The target is dihydrofolate reductase from a bacterium of the FCB group.

Target sequence: MMISLIVAVANNGVIGHNNDLPWHISADLQNFKRITTGHCMVLGRKNYESIGRALPQRTNIVLTRQKDFIAPGCVVLHDLPQALEYARAQGESEVFIIGGAEIYRQAWPLIHKIYLTWVHRDFTGDVFFPFWDSSATSNTPLGEAWKITHREDFPAVEDIPAFSFLELEK

Starting nanobody, numbered sequentially along the chain: QVQLVESGGGLVRPGGSLRLSCAASGSDFRIYSMGWYRQAPGKQRELVARIGRKGGTDYADSVKGRFTISRDNAKNAVYLQMNSLKPEDTAVYYCNAARSLFVDENYWGQGTQVTVSS

Predicted starting complex, target first:
Amino acid sequence: MMISLIVAVANNGVIGHNNDLPWHISADLQNFKRITTGHCMVLGRKNYESIGRALPQRTNIVLTRQKDFIAPGCVVLHDLPQALEYARAQGESEVFIIGGAEIYRQAWPLIHKIYLTWVHRDFTGDVFFPFWDSSATSNTPLGEAWKITHREDFPAVEDIPAFSFLELEK
Amino acid sequence: QVQLVESGGGLVRPGGSLRLSCAASGSDFRIYSMGWYRQAPGKQRELVARIGRKGGTDYADSVKGRFTISRDNAKNAVYLQMNSLKPEDTAVYYCNAARSLFVDENYWGQGTQVTVSS
Repeated sequence: MMISLIVAVANNGVIGHNNDLPWHISADLQNFKRITTGHCMVLGRKNYESIGRALPQRTNIVLTRQKDFIAPGCVVLHDLPQALEYARAQGESEVFIIGGAEIYRQAWPLIHKIYLTWVHRDFTGDVFFPFWDSSATSNTPLGEAWKITHREDFPAVEDIPAFSFLELEK
Repeated sequence: QVQLVESGGGLVRPGGSLRLSCAASGSDFRIYSMGWYRQAPGKQRELVARIGRKGGTDYADSVKGRFTISRDNAKNAVYLQMNSLKPEDTAVYYCNAARSLFVDENYWGQGTQVTVSS
């Protein structure tokens, strides 16, 4: 089973502000939907609460320490190993780690592939991607261990910042 | 789907105060970021204030210290207290409910007129 991470990150490492995104990029949401449809996704309780429902046409695995947490249409589990074993038992070929920051941190040693949306602007935010080096002079702030296998660049248009879709492997 | 209805607009003298209200209906109010925007004639709609699900706030520089956004999740309402009003605050004020993390939902009210004139 491949364990993949999907994330959108601002140039300064921001991934969230006030329990939402500080940007609005419809192409990124469409890309997220396309990549994750038909698969298991692993998300933290705070991200589930931001969505407020199960996302359709994929298996939503919500991680929380709360034993009595109710998330209709979701699988509620209590740690990352349980989530990965559940996905494996379903015959999953590629499970997606979709956040937040603590779930990314726990999953990082296990990740085979990263789907990165790199938003080429600094944003004010209160949540940061834990493995982002905004001072790096390399082609990617994720460091040299990760090799770019796919890149697609989009220019800034009106209120939409410039961004890139990257796929990275070790 | 969310429906938003603004109220509390009107005519006020410079230095006066108004309180705008926005009543939300149609779905769970608690999952949305809420905001007030304004549009003067011939200008683009601009952010005035936003309040997140858990109460974190953001303000435009032009209104900081004069305007206060708040929300009451039990009443499905958001408010904008506007103090020390200036002629430059004259606009139609719109309530907004939005969320962008993993979903694309964006709802607007019909607006309420605020006029600041001597």

All structures and outcomes here are computed rather than measured, and each change in binding reflects how a structure prediction model scores that variant's interface.

## Variant 1: R99S and F102Y

Both replacements fall in the binder's CDR3. Arg99 hydrogen-bonds to the backbone of target Ser50 and Ile51, despite lying near the like-charged target Arg53, while Phe102 nestles against target Phe32, Asn47, Ile51 and Ile98.

The variant scores far below the starting design, which remains the running best. No reliable pose emerges. Serine is probably too short to make arginine's backbone bonds, but its effect cannot be separated from the tyrosine's.

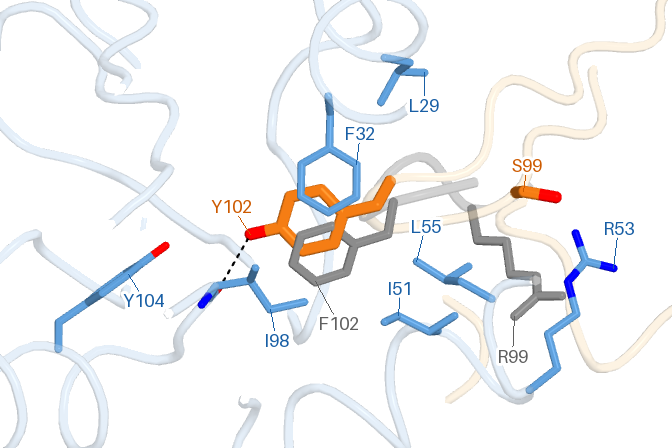
R99S and F102Y, with old side chains gray, new ones orange and target residues blue, including Phe32, Ile51, Arg53 and Ile98. These views use one predicted model apiece and draw its polar contacts as dashes; a bond that most other predictions lack is treated as absent in the text.

## Variant 2: R30S and D104Y

Binder Arg30, in CDR1, has no consistent partner on the target. Asp104, in CDR3, hydrogen-bonds to target His24 and Ser26 and rests against Leu29.

This pair scores above the starting design and becomes the running best. Ser30 makes no steady contact either, while Tyr104 trades the aspartate's contacts for packing against target His24. An aromatic ring may suit that histidine better than a carboxylate, which is costly to take out of water, though an indirect effect of R30S remains possible.

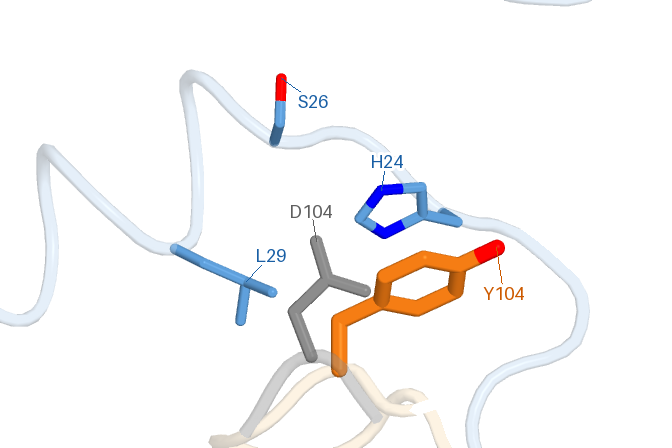
D104Y beside target His24, Ser26 and Leu29.

## Variant 3: R99F and F102L

Phenylalanine replaces binder Arg99, the hydrogen-bond donor to the backbone of target Ser50 and Ile51. Leucine replaces binder Phe102 in the largely hydrophobic pocket around target Phe32 and Ile98.

The result scores far below the running best, and the model cannot place the binder with confidence. A phenyl side chain cannot donate arginine's hydrogen bonds, and leucine would fill less of the pocket, so either could be responsible.

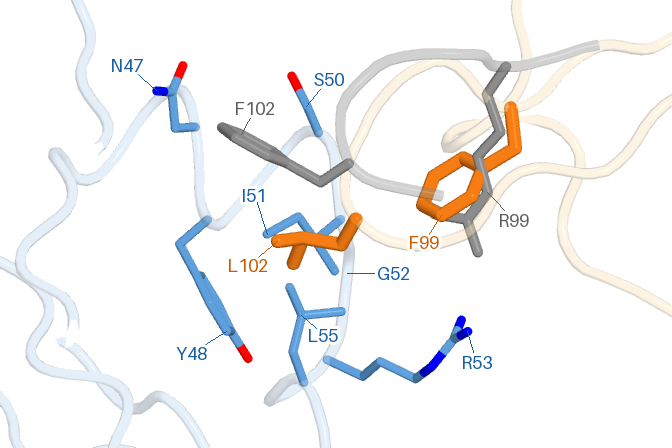
R99F and F102L laid onto the earlier design's pose, near target Asn47, Ser50, Ile51 and Arg53.

## Variant 4: G56Y and R99W

Binder Gly56, in CDR2, only grazes target Asn18. It becomes tyrosine, while binder Arg99, bonded to the target backbone at Ser50 and Ile51, becomes tryptophan.

Together they score far below the running best, with no dependable binding geometry. A rigid indole is unlikely to reproduce arginine's reach and bonding, and a large ring in place of glycine could also distort CDR2.

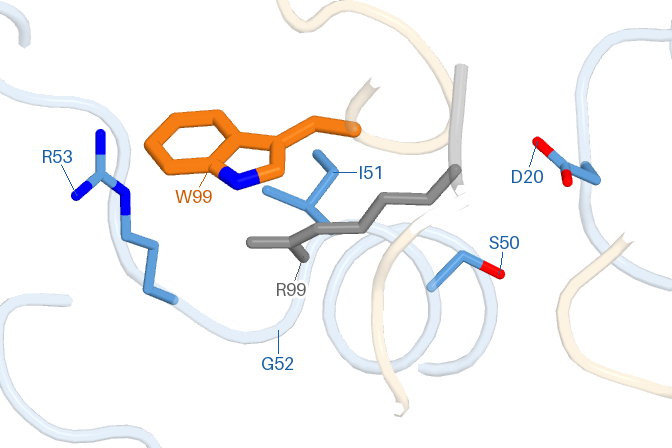
R99W with target Asp20, Ser50, Ile51, Gly52 and Arg53.

## Variant 5: I31V and S100R

In the binder's CDR1, Ile31 brushes target Glu49. In CDR3, Ser100 forms a backbone hydrogen bond to target Asp20.

The variant scores above the running best, and both replacements are carried forward. Arg100 keeps the backbone bond and lays its long side chain against target Leu21 and His24, while Val31 makes only glancing contact with target Glu49, Ser50 and Gly52. The added packing is a plausible explanation, although the gain belongs to the pair.

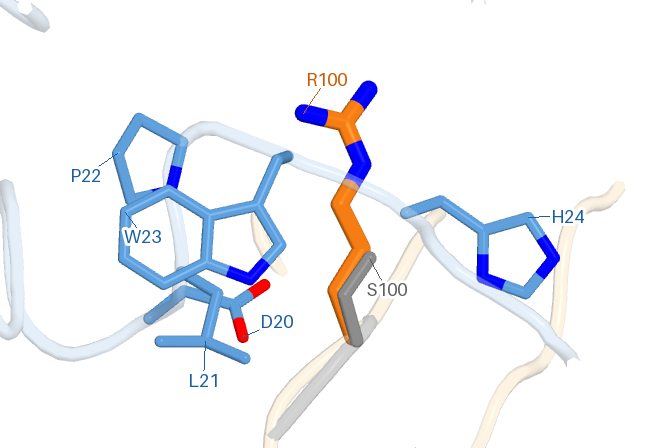
S100R along the target loop from Asp20 to His24.

## Variant 6: R100S and Y104S

Two large CDR3 side chains shrink to serine. Binder Arg100 lies against target Leu21 and His24, and binder Tyr104 leans on that same histidine.

This combination scores far below the running best. Both serines hydrogen-bond to target His24, and the backbone bond from position 100 to target Asp20 survives. Small polar contacts apparently do not make up for the lost packing, perhaps because water can supply similar bonds.

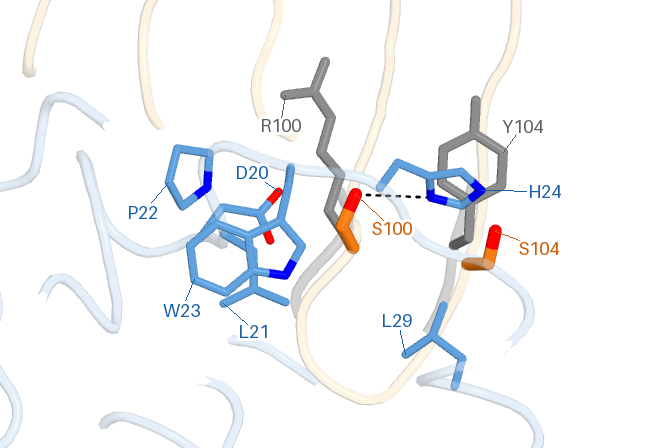
R100S and Y104S near target Asp20, Leu21, His24 and Leu29.

## Variant 7: V31I and G52L

Binder Val31, which skims target Glu49, Ser50 and Gly52, returns to isoleucine. The binder's own Gly52, a CDR2 residue in faint contact with target Asn18, becomes leucine.

The pair scores far below the running best and leaves the pose uncertain. Earlier designs dock with Ile31, so suspicion falls mainly on G52L. There may be no room for leucine at this point in CDR2, though such faint contacts cannot establish that.

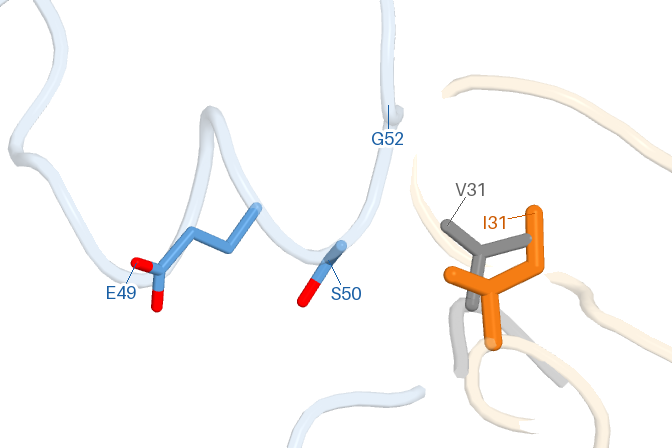
V31I beside target Glu49, Ser50 and Gly52.

## Variant 8: R100H and L101M

Binder Arg100 and Leu101 both make backbone hydrogen bonds to target Asp20 and press against Leu21, with the arginine also reaching target His24.

The variant scores below the running best. Both backbone bonds persist, and both new side chains lie against target Asp20. His100 adds a hydrogen bond to that aspartate and still meets target His24, but only Met101 stays on Leu21. Nearby, binder Arg99 loses its bond to the backbone of target Ser50. The loop may settle differently, at a cost the new contacts do not repay.

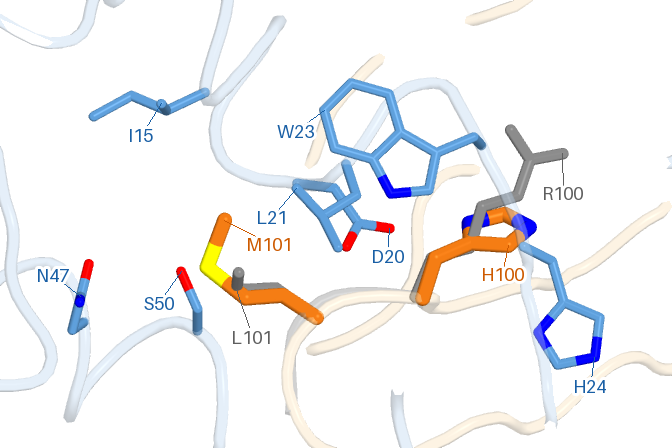
R100H and L101M among target Asp20, Leu21, His24 and Ser50.

## Variant 9: S33K and F102I

Binder Ser33, in CDR1, sits just within reach of target Asp20. Binder Phe102 occupies the pocket formed by target Phe32, Asn47, Ile51 and Ile98.

With lysine and isoleucine in their places, the design scores far below the running best and has no trustworthy pose. Lysine near an aspartate looks attractive, but its length could crowd the interface. Isoleucine, branched close to the backbone, may also fail to reach as deep as a ring.

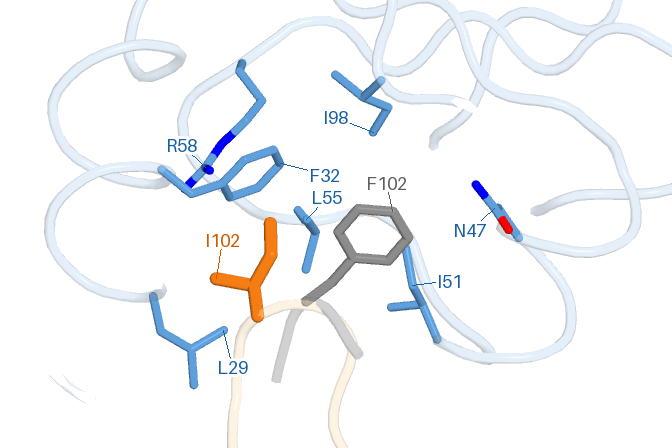
F102I superimposed on the earlier design's pose, with target Phe32, Asn47, Ile51 and Ile98.

## Variant 10: D58N and L101G

Binder Asp58, in CDR2, hydrogen-bonds to target His17 and Asn18 and also rests against the histidine. Binder Leu101 contacts target Leu21 while its backbone bonds to Asp20.

These replacements score far below the running best, and the model finds no convincing placement. Asparagine keeps aspartate's shape but loses its charge and turns an acceptor into a donor. Glycine removes a hydrophobic side chain and probably loosens CDR3. Either change could account for the drop.

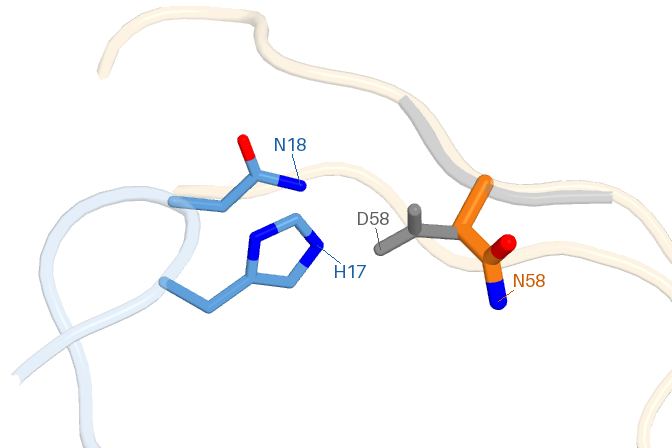
D58N laid onto the earlier design's pose, beside target His17 and Asn18.

## Variant 11: T57L and D58Y

Two neighbors in CDR2 grow larger. Binder Thr57 has only marginal contact with target Asn18, whereas binder Asp58 hydrogen-bonds to both that residue and target His17.

The variant scores far below the running best. Its pose is too uncertain to read contacts from, but bulkier, more hydrophobic side chains plausibly fit this polar target loop poorly.

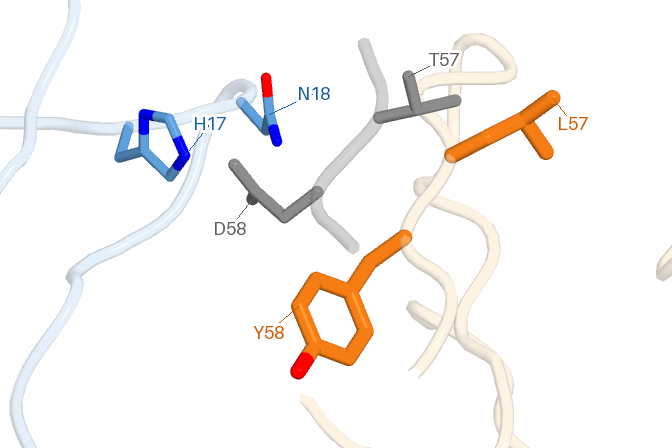
T57L and D58Y with target His17 and Asn18.

## Variant 12: R100S and F102Y

Binder Arg100, which covers target Leu21 and His24, returns to serine. Binder Phe102 gains a hydroxyl in its pocket among target Phe32, Asn47, Ile51 and Ile98.

The design scores about level with the running best, so neither replacement is kept. Ser100 retains only the backbone bond to target Asp20. Tyr102 preserves the ring's packing and adds hydrogen bonds to target Asn47 and the backbone of Ile98. A gain at 102 may be offsetting a loss at 100. Since tyrosine is tolerated here, R99S becomes the likelier cause of the drop in variant 1.

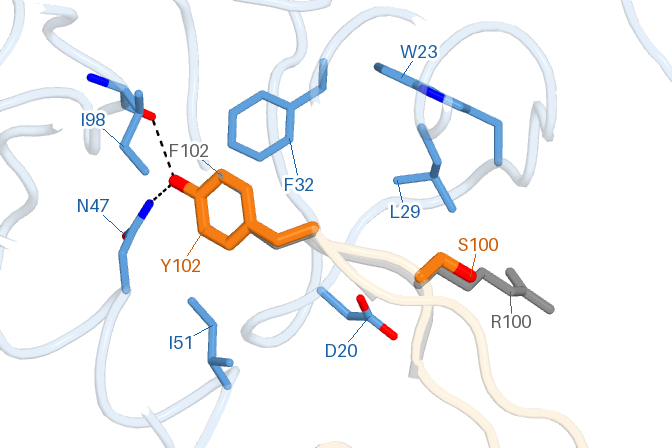
R100S and F102Y with target Asp20, Phe32, Asn47, Ile51 and Ile98.

## Variant 13: D58E and Y104D

Binder Asp58, the partner of target His17 and Asn18, is lengthened by a methylene. Binder Tyr104, lying against target His24, reverts to aspartate.

The pair scores far below the running best. Glu58 loses the hydrogen bonds and merely brushes target His17. Asp104 bonds to target His24 and Ser26 and contacts His24 and Leu29, and binder Glu105 gains a salt bridge to target Arg53. However, binder Arg99 releases the backbone of target Ser50, and binder Arg100 leaves target Leu21. Position 58 seems to need aspartate's short reach, though losing the ring at 104 may also contribute.

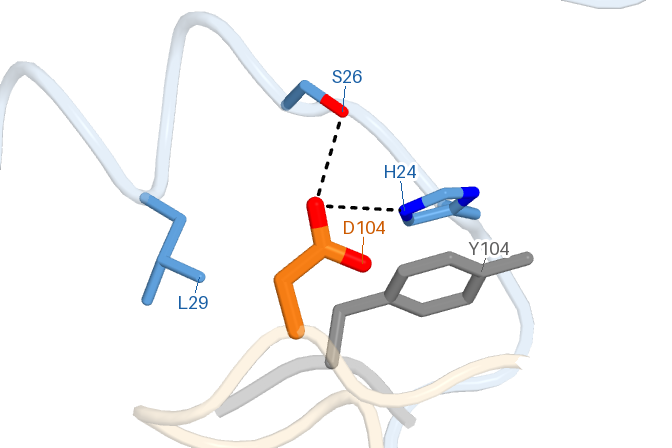
Y104D beside target His24, Ser26 and Leu29.

## Variant 14: K54L and F102Y

Binder Lys54, in CDR2, rests against target Asn19. Binder Phe102 contacts target Phe32, Asn47, Ile51 and Ile98 through packing alone.

This variant scores above the running best and takes its place. Leu54 keeps the contact with target Asn19, and Tyr102 again adds hydrogen bonds to target Asn47 and the backbone of Ile98 without giving up any packing. The hydroxyl probably satisfies polar groups in an otherwise greasy pocket. That reading agrees with variant 12, although K54L may share the credit.

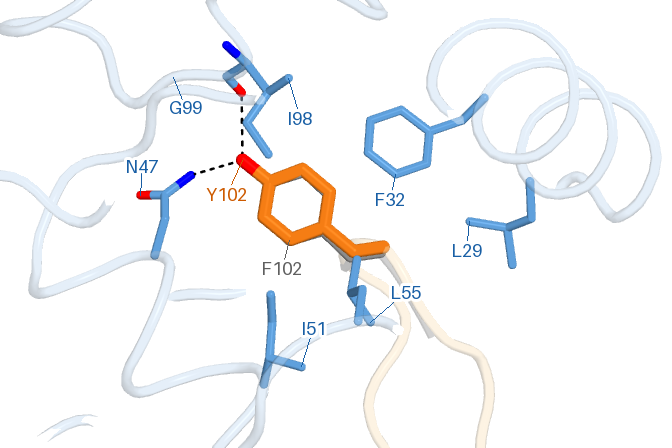
F102Y among target Phe32, Asn47, Ile51, Ile98 and Gly99.

## Variant 15: V31T and R53I

Binder Val31 lightly touches the target stretch from Glu49 to Gly52. The binder's Arg53, in CDR2, extends across target Asn19, Glu49 and Ser50.

The result scores far below the running best. Ile53 abandons those partners for target Gly52, which Thr31 only grazes, and binder Arg100 loses its packing against target Leu21 and His24. Those losses in another loop suggest that the whole binder shifts, perhaps for want of a long, positive side chain beside target Glu49. A contribution from V31T cannot be excluded.

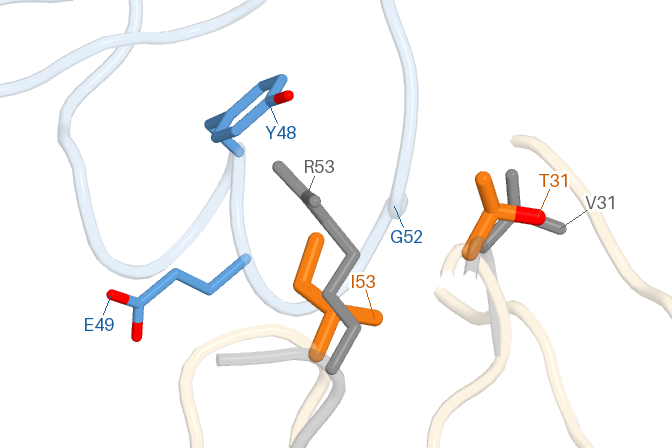
V31T and R53I with the old binder laid onto the new pose, near target Tyr48, Glu49 and Gly52.

## Variant 16: R99L and Y102N

In the running best, binder Arg99 hydrogen-bonds to the backbone of target Ile51 and remains close to target Arg53. Binder Tyr102 fills its pocket and bonds to target Asn47 and Ile98.

The variant scores far below the running best, with no credible pose. Leucine removes the like-charge pairing but has no side-chain donor, and asparagine is polar but lacks the ring's bulk. Either loss, or both, could unseat CDR3.

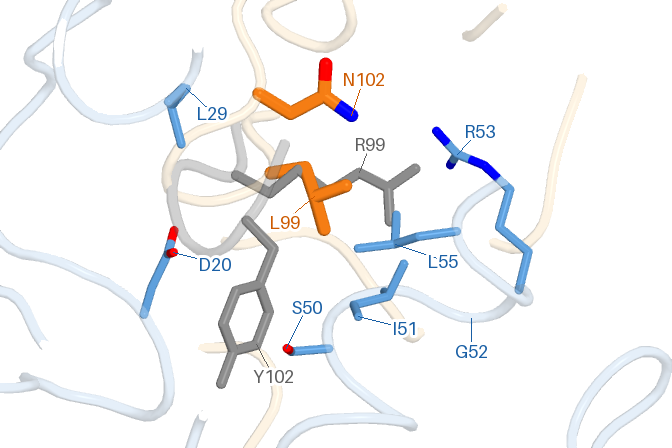
R99L and Y102N laid onto the earlier design's pose, near target Leu29, Ser50, Ile51 and Arg53.

## What this target wants from a binder

The best design overall is variant 14, which carries R30S, I31V, K54L, S100R, F102Y and D104Y. It scores far above the starting design, and its interface is predicted with confidence.

Final sequence: QVQLVESGGGLVRPGGSLRLSCAASGSDFSVYSMGWYRQAPGKQRELVARIGRLGGTDYADSVKGRFTISRDNAKNAVYLQMNSLKPEDTAVYYCNAARRLYVYENYWGQGTQVTVSS

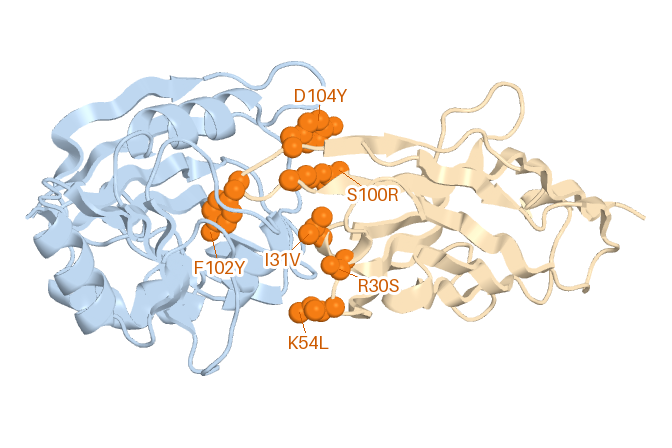
The whole final complex, with the target pale blue, the binder pale orange and side chains that differ from the start as orange spheres.

The predictions favor an interface built around CDR3. Binder position 102 calls for an aromatic ring among target Phe32, Asn47, Ile51 and Ile98, with tyrosine adding hydrogen bonds. Arg100 and Leu101 hold target Asp20 through their backbones and cover Leu21, while Arg100 and Tyr104 both lie against target His24, where packing appears preferable to small polar contacts. Binder Arg99 bonds to the target backbone and seems worth keeping despite the nearby positive charge, since every variant that replaces it loses a reliable pose.

In CDR2, the model prefers a short carboxylate, Asp58, against target His17 and Asn18, and the binder's long Arg53 across target Asn19, Glu49 and Ser50. Position 54 accepts either lysine or leucine.

Predicted binding is much weaker in variants that remove the ring at binder position 102 or 104, strip 101 to glycine, replace 53, 58 or 99, or add bulk at the lightly contacting positions 33, 52, 56 and 57. Because the replacements come in pairs, each of these warnings is an inference. Overall, the predictions favor keeping the polar anchors and small residues in place while extending the packing and hydrogen bonding of CDR3.